# Shaping a minibinder against an AAA+ ATPase domain

The target is an ORC1/DEAH AAA+ ATPase domain-containing protein from Gammaproteobacteria: MKLKQQLSEFMAASGMNQTQIATQIGKSPAVVSQYLKGHYRGDNSKLERQLKQLMERYQQKRKNIKLGFVETQTARRIMRLVSMAHEDCEIQLVIGEAGLGKTVTLKEYANDHADVIFIEVEPTFNAKVLLATLCDKLGLGPSRTNHEMFEAVRAKLNNSGRLLIIDEAELLQHKPLEILRRLHDLAGIGVVLAGMPRLRANLRGKRGEFKQLYSRVAFALDLGQRLSDDDLGLMAASALGTDDHNACLIDACDGNARRLAKLVRGIKRYADDSGEPISDKMIEQFSEMLIR

The starting design is an 82-residue minibinder: MKRVKVELEGDIVRITWPDGDIVETHYEKIMNDDEPKEFTIPTESGIVEVDAYGANSEEKLRKVLEKAEEKLNELEEEDARR

Co-folded model of the target and the binder:
């Protein structure tokens, strides 16, 4: 009894009707109605996976709001790609400039899912460091050789349904990326590679050295250089408890969520210390102090 | 007014949202040899699936992409009303 009953309970608890459910999974309301009645003739296993993912994401979304994490439109798209990689064991790319909320969103997903391994790459990462890091995160003891570490990691991950999220992946060279591709192929796990636009250029490589990895990528999400005004407004209003200053804050942060966070934090602290109310002039003054 | 756009450029399918986000995938993820298949598209509000049955030529692929574009824009309009 199972998913059908869970879906009915979810609808009652969330207030979503069949039409809203269908929209969320990209199906007609008739598909959801037929599924609930036991008459759906399509791929029931795939439909059930989509419905389960929807219910899990809704529950995760409510958790994330609790800690001041703002679920912007951009964050929802990132979460969607990540969840597809996780459930379908795919390789996905998330590409964007610094300050668009990539890392924060990826960390929130990893924090909410015990079977996710999150690795933030550093310039010193090579094949050995990557494998040693994976061994550590999987509770495996260190081994003397890369081959021994790879085999231990592969065996531990084999058909586990786990997800690897690799942030700042543009810093990885050929061999670490090939290791990740092989882990995906041999262990059947999902992989999300996230980073700056250079990551996509690296994977396209002029001599085809990354061709096998690139051919495995199911979707690439490109966030560009800026957040939308709507997303920035949502973040600003959440941070201040009012949208009175949204226009000024949006202009001052130039599409950058990290800059917005710094600006709001500085303004709130100054207003508290000085006793002055937050004003557009104050925002403009603090904006001039921040490095662009 | 601002609409989702779905384009085929070479062998890359590109989906551009009104806010400027871009999702790309290779056309081979859609093409099939006359078997039931759905084109699965991640969106901010959910996963959208478009029937790709029989998409075994560029002409048929473009039809699938047109259908995807229509469906994505319908979803965007519904989300905007919330």

The site combines a target strand, Phe219 to Asp222, with a helix carrying Gln73, Arg76, Arg77, Arg80, Leu81 and Met84. The binder's third strand pairs with the target strand through backbone hydrogen bonds, while its fourth strand and the following loop lie against the helix. Several binder side chains gather around the target's Phe219.

The structures described here are computational estimates, as is every reported gain, loss or tie. Each round tests a binder mutation against the current lead, initially the starting design.

## Round 1: Ile22→Thr

Ile22→Thr appears detrimental to predicted binding. Both residues make the same backbone hydrogen bond from the third strand to the target's Asp222, so the local contact does not explain the loss. A backbone hydrogen bond from binder Thr43 to target Arg80 disappears, though that need not be the cause. Isoleucine stays.

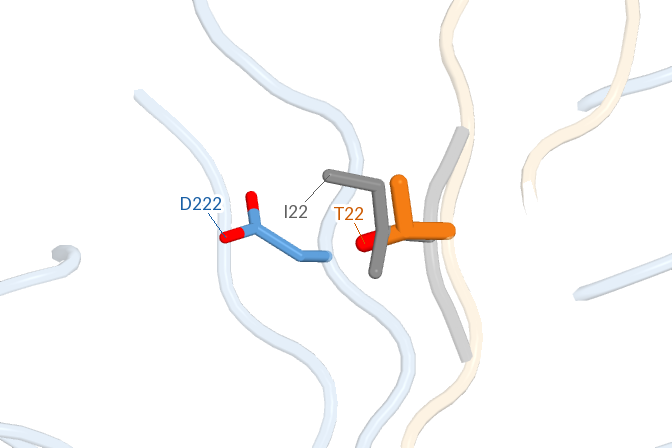
Ile22→Thr beside target Asp222, with the old side chain in gray, the new one in orange and the target in blue. The close-ups each come from a single predicted structure, whose polar contacts are dashed; the text counts only contacts that most of the models share.

## Round 2: Thr43→Gln

With Thr43→Gln, modelled binding comes out far weaker than for the current lead. Thr43, on the binder's fourth strand, hydrogen-bonds through its backbone to the target's Arg80. The variant cannot be placed reliably, so its contacts are unknown. Threonine's β-branched side chain suits strands and may help hold this one in shape. It is retained.

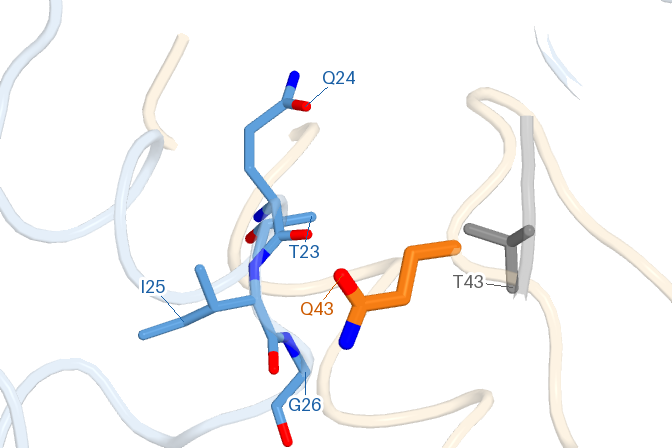
Thr43→Gln, with the variant laid onto the earlier design's pose and target Thr23, Gln24, Ile25 and Gly26 drawn.

## Round 3: Ser45→Ile

The Ser45→Ile variant brings a loss in predicted affinity. Serine sits in a binder loop and only grazes the target's Arg80, and the variant's placement is uncertain. A bulky, branched residue may suit this loop poorly, but the contacts cannot settle that. The lead is unchanged.

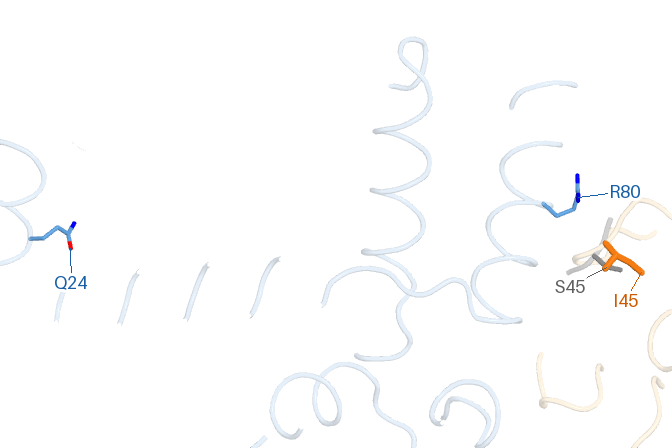
Ser45→Ile, shown with target Gln24 and Arg80.

## Round 4: Thr25→Arg

If Thr25→Arg is made, binding is expected to be much poorer. On the third strand, threonine hydrogen-bonds to the backbone of target Ala218 and rests against Phe219. With arginine, no dependable arrangement of the complex emerges. A long, charged side chain probably cannot reproduce that close fit, and the mutation is dropped.

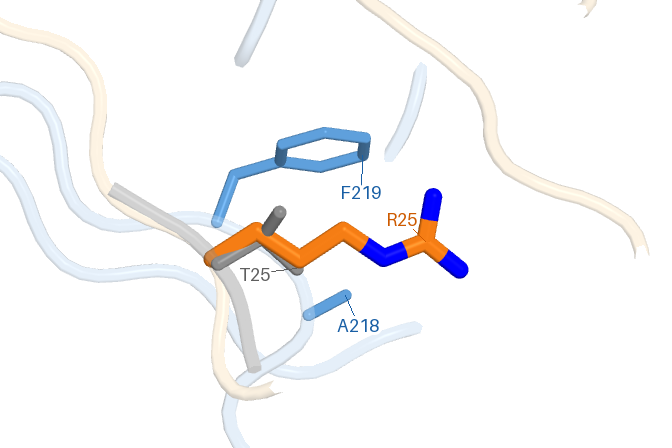
Thr25→Arg, shown with target Ala218 and Phe219.

## Round 5: Val48→Tyr

Val48→Tyr appears to hurt predicted binding. Valine, on the binder's fifth strand, has no consistent contact with the target, and the variant's binding geometry is unresolved. Any explanation is therefore tentative: the large ring might disturb the binder's own packing. Valine remains.

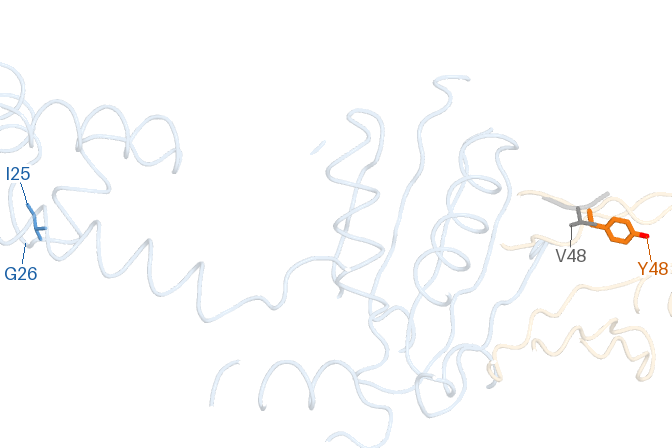
Val48→Tyr, shown with target Ile25 and Gly26.

## Round 6: Glu24→Tyr

With Glu24→Tyr, computed binding comes out about equal to that of the current lead. This third-strand position keeps its backbone hydrogen bond to target Ala220 but trades a salt bridge with Arg204 for packing against Arg200 and Ala220. Binder Thr43 also loses its bond to target Arg80. The new packing plausibly offsets what is lost, and the lead keeps glutamate.

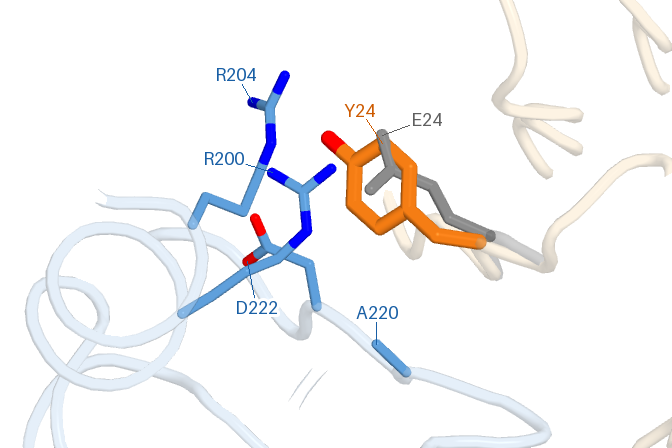
Glu24→Tyr among target Arg200, Arg204, Ala220 and Asp222.

## Round 7: Thr25→Lys

The Thr25→Lys variant shows a large drop in predicted affinity. It removes the threonine that engages target Ala218 and Phe219, and leaves no trustworthy picture of the complex. Lysine and arginine are both long and positive, so length, charge near an arginine-rich surface, or loss of threonine's hydrogen bond could account for both results. The starting design still leads.

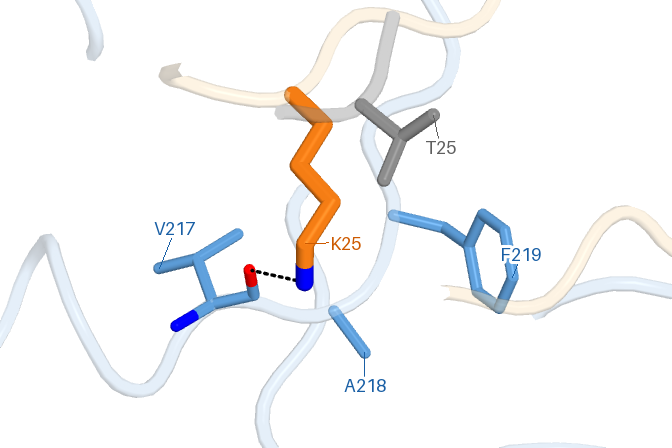
Thr25→Lys, shown with target Val217, Ala218 and Phe219.

## Round 8: Glu44→Ala

Once Glu44→Ala is made, binding is predicted to be far better. In the loop after the fourth strand, glutamate lies against target Gln73 and Arg76, forming a hydrogen bond with the first and a salt bridge with the second. Alanine touches both but makes neither bond.

Contacts alone do not explain the gain. Glutamate's bonds may fail to repay the cost of desolvating and immobilizing a flexible, charged side chain, whereas a methyl group fits cheaply. The Ala44 variant becomes the current lead.

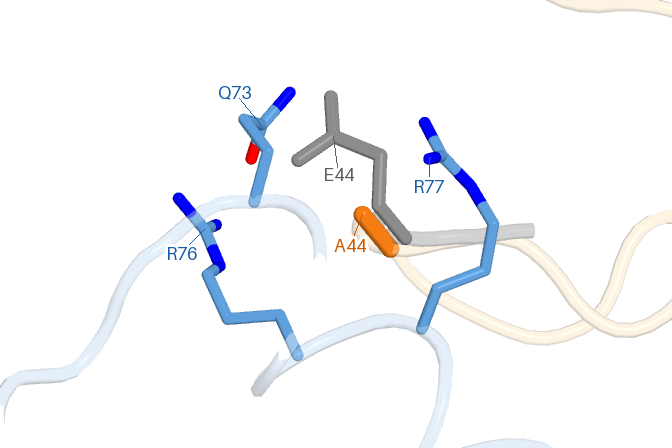
Glu44→Ala beside target Gln73, Arg76 and Arg77.

## Round 9: Val23→Tyr

Val23→Tyr looks unfavorable for modelled binding. In the current lead, this third-strand valine nestles against target Phe219 and Leu221. Tyrosine keeps both contacts and also reaches Arg77, but its rigid ring and polar hydroxyl may fit the hydrophobic patch less comfortably. The mutation is not kept.

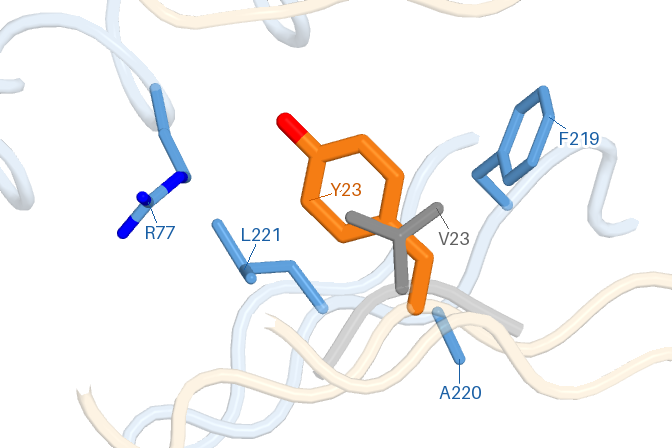
Val23→Tyr among target Arg77, Phe219, Ala220 and Leu221.

## Round 10: Asp21→Leu

With Asp21→Leu, predicted binding is weaker than for the current lead. Aspartate, on the third strand, hydrogen-bonds to target Thr74 and lies against Arg77, forming a salt bridge. Leucine replaces these with packing against Arg77 and Leu221, and binder Ala44 gains contact with Arg77 too. This particular packing seems insufficient to repay the lost polar bonds, and leucine is set aside.

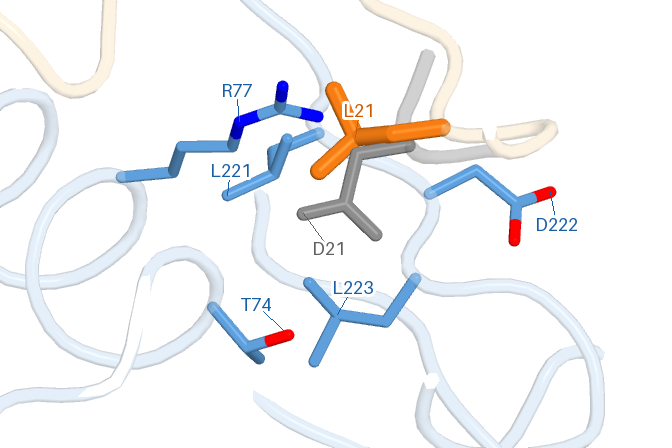
Asp21→Leu, shown with target Thr74, Arg77, Leu221, Asp222 and Leu223.

## Round 11: Asp21→Val

The Asp21→Val variant yields a gain in predicted affinity. Valine gives up the same polar bonds and still touches target Arg77, but meets Leu223 where leucine meets Leu221. Elsewhere, the backbone of binder Ala44 gains a hydrogen bond to target Arg76, while that of Thr43 loses its bond to Arg80.

Since both replacements are hydrophobic, shape probably separates them: compact, β-branched valine may sit better at this point on the strand. Val21 joins Ala44 in the current lead.

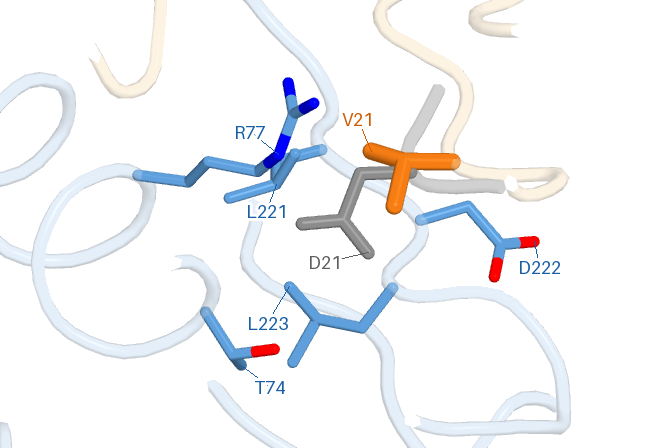
Asp21→Val, shown with target Thr74, Arg77, Leu221, Asp222 and Leu223.

## Round 12: Pro42→Met

If Pro42→Met is made, binding is expected to be far poorer. From the fourth strand, proline presses against target Arg80, Leu81, Met84 and Phe219, spanning helix and strand. Methionine keeps the others but loses Leu81, and the backbones of binder Thr43 and Ala44 gain hydrogen bonds to target Arg80. Proline's compact ring and restricted backbone seem to matter more than those added bonds. Proline stays.

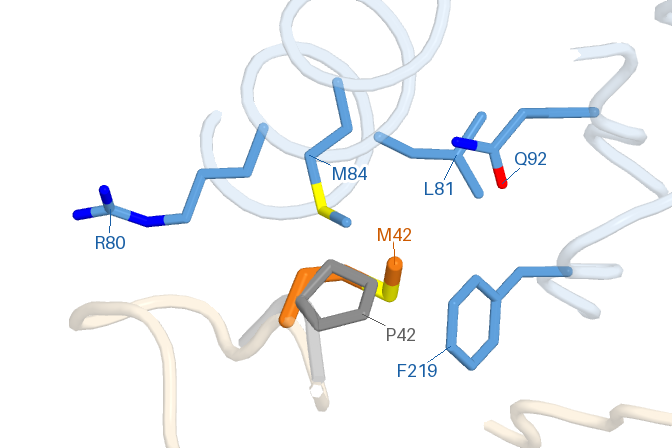
Pro42→Met among target Arg80, Leu81, Met84, Gln92 and Phe219.

## Round 13: Ala44→Glu

Ala44→Glu appears detrimental to computed binding. In the current lead, alanine touches target Gln73 and Arg77 and makes a backbone hydrogen bond to Arg76. Glutamate exchanges this arrangement for its original contacts, including the hydrogen bond to Gln73 and salt bridge with Arg76. The result agrees with round 8, now with Val21 present, and again suggests that these bonds cost more than they return. Alanine is kept.

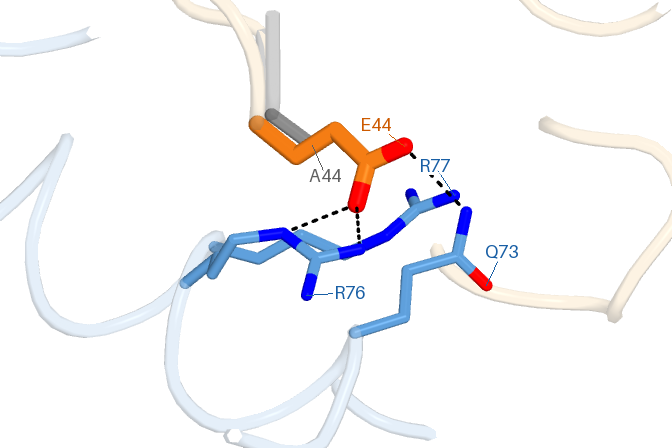
Ala44→Glu beside target Gln73, Arg76 and Arg77, with the old binder laid onto the new pose.

## Round 14: Val23→Leu

With Val23→Leu, modelled binding comes out stronger than for the current lead. Leucine contacts target Phe219 and Leu221 just as valine does, and binder Thr43 regains its backbone hydrogen bond to target Arg80. A slightly longer aliphatic side chain may fill this patch more fully without tyrosine's bulk or polarity. Leu23 is carried forward.

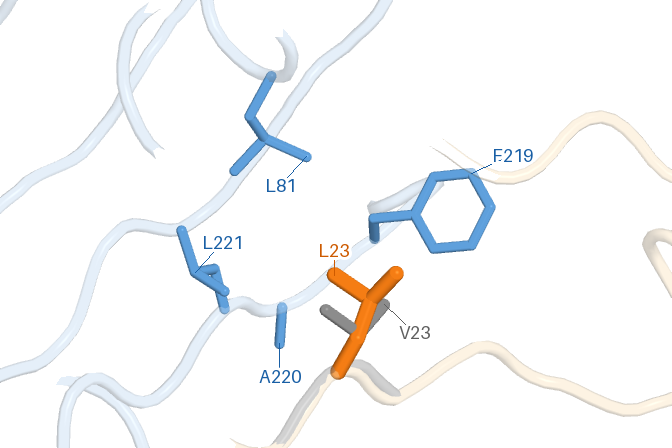
Val23→Leu among target Leu81, Phe219, Ala220 and Leu221.

## The resulting design

The best design carries Asp21→Val/Val23→Leu/Glu44→Ala. Its predicted binding is far better than that of the start, and its interface is modelled with confidence.

Its sequence is: MKRVKVELEGDIVRITWPDGVILETHYEKIMNDDEPKEFTIPTASGIVEVDAYGANSEEKLRKVLEKAEEKLNELEEEDARR

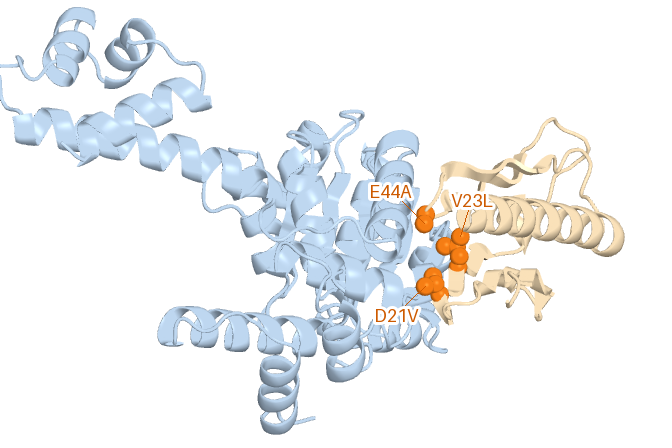
The whole final complex, with the target in pale blue, the binder in pale orange and the side chains that differ from the start as orange spheres.

## What this target wants from a binder

The predictions favor a paired strand, with the backbones of binder positions 22 and 24 bonded to target Asp222 and Ala220. Isoleucine is preferred to threonine at 22, while 24 accepts glutamate or tyrosine. Nearby hydrophobic side chains need the right shape: valine rather than leucine at 21, and leucine rather than valine or tyrosine at 23.

Around target Phe219, binder Leu23 is joined by Thr25, Phe39 and Pro42. The predictions strongly favor keeping the small, hydrogen-bonding Thr25 and the compact Pro42. Along the target helix, they favor alanine at 44, flanked by Thr43 and Ser45. Binder Trp17 and Asp19 engage target Arg77, and Ile47 touches target Met84, though these positions, like Phe39, are untested.

The changes most clearly to avoid are long positive residues at 25, methionine at 42 and glutamine at 43, followed by added bulk at 45 or 48. Although the site is rich in arginine, a salt bridge is not always the best use of a position: at 21 and 44, a suitably small nonpolar residue gives better predicted binding than the acidic one it replaces.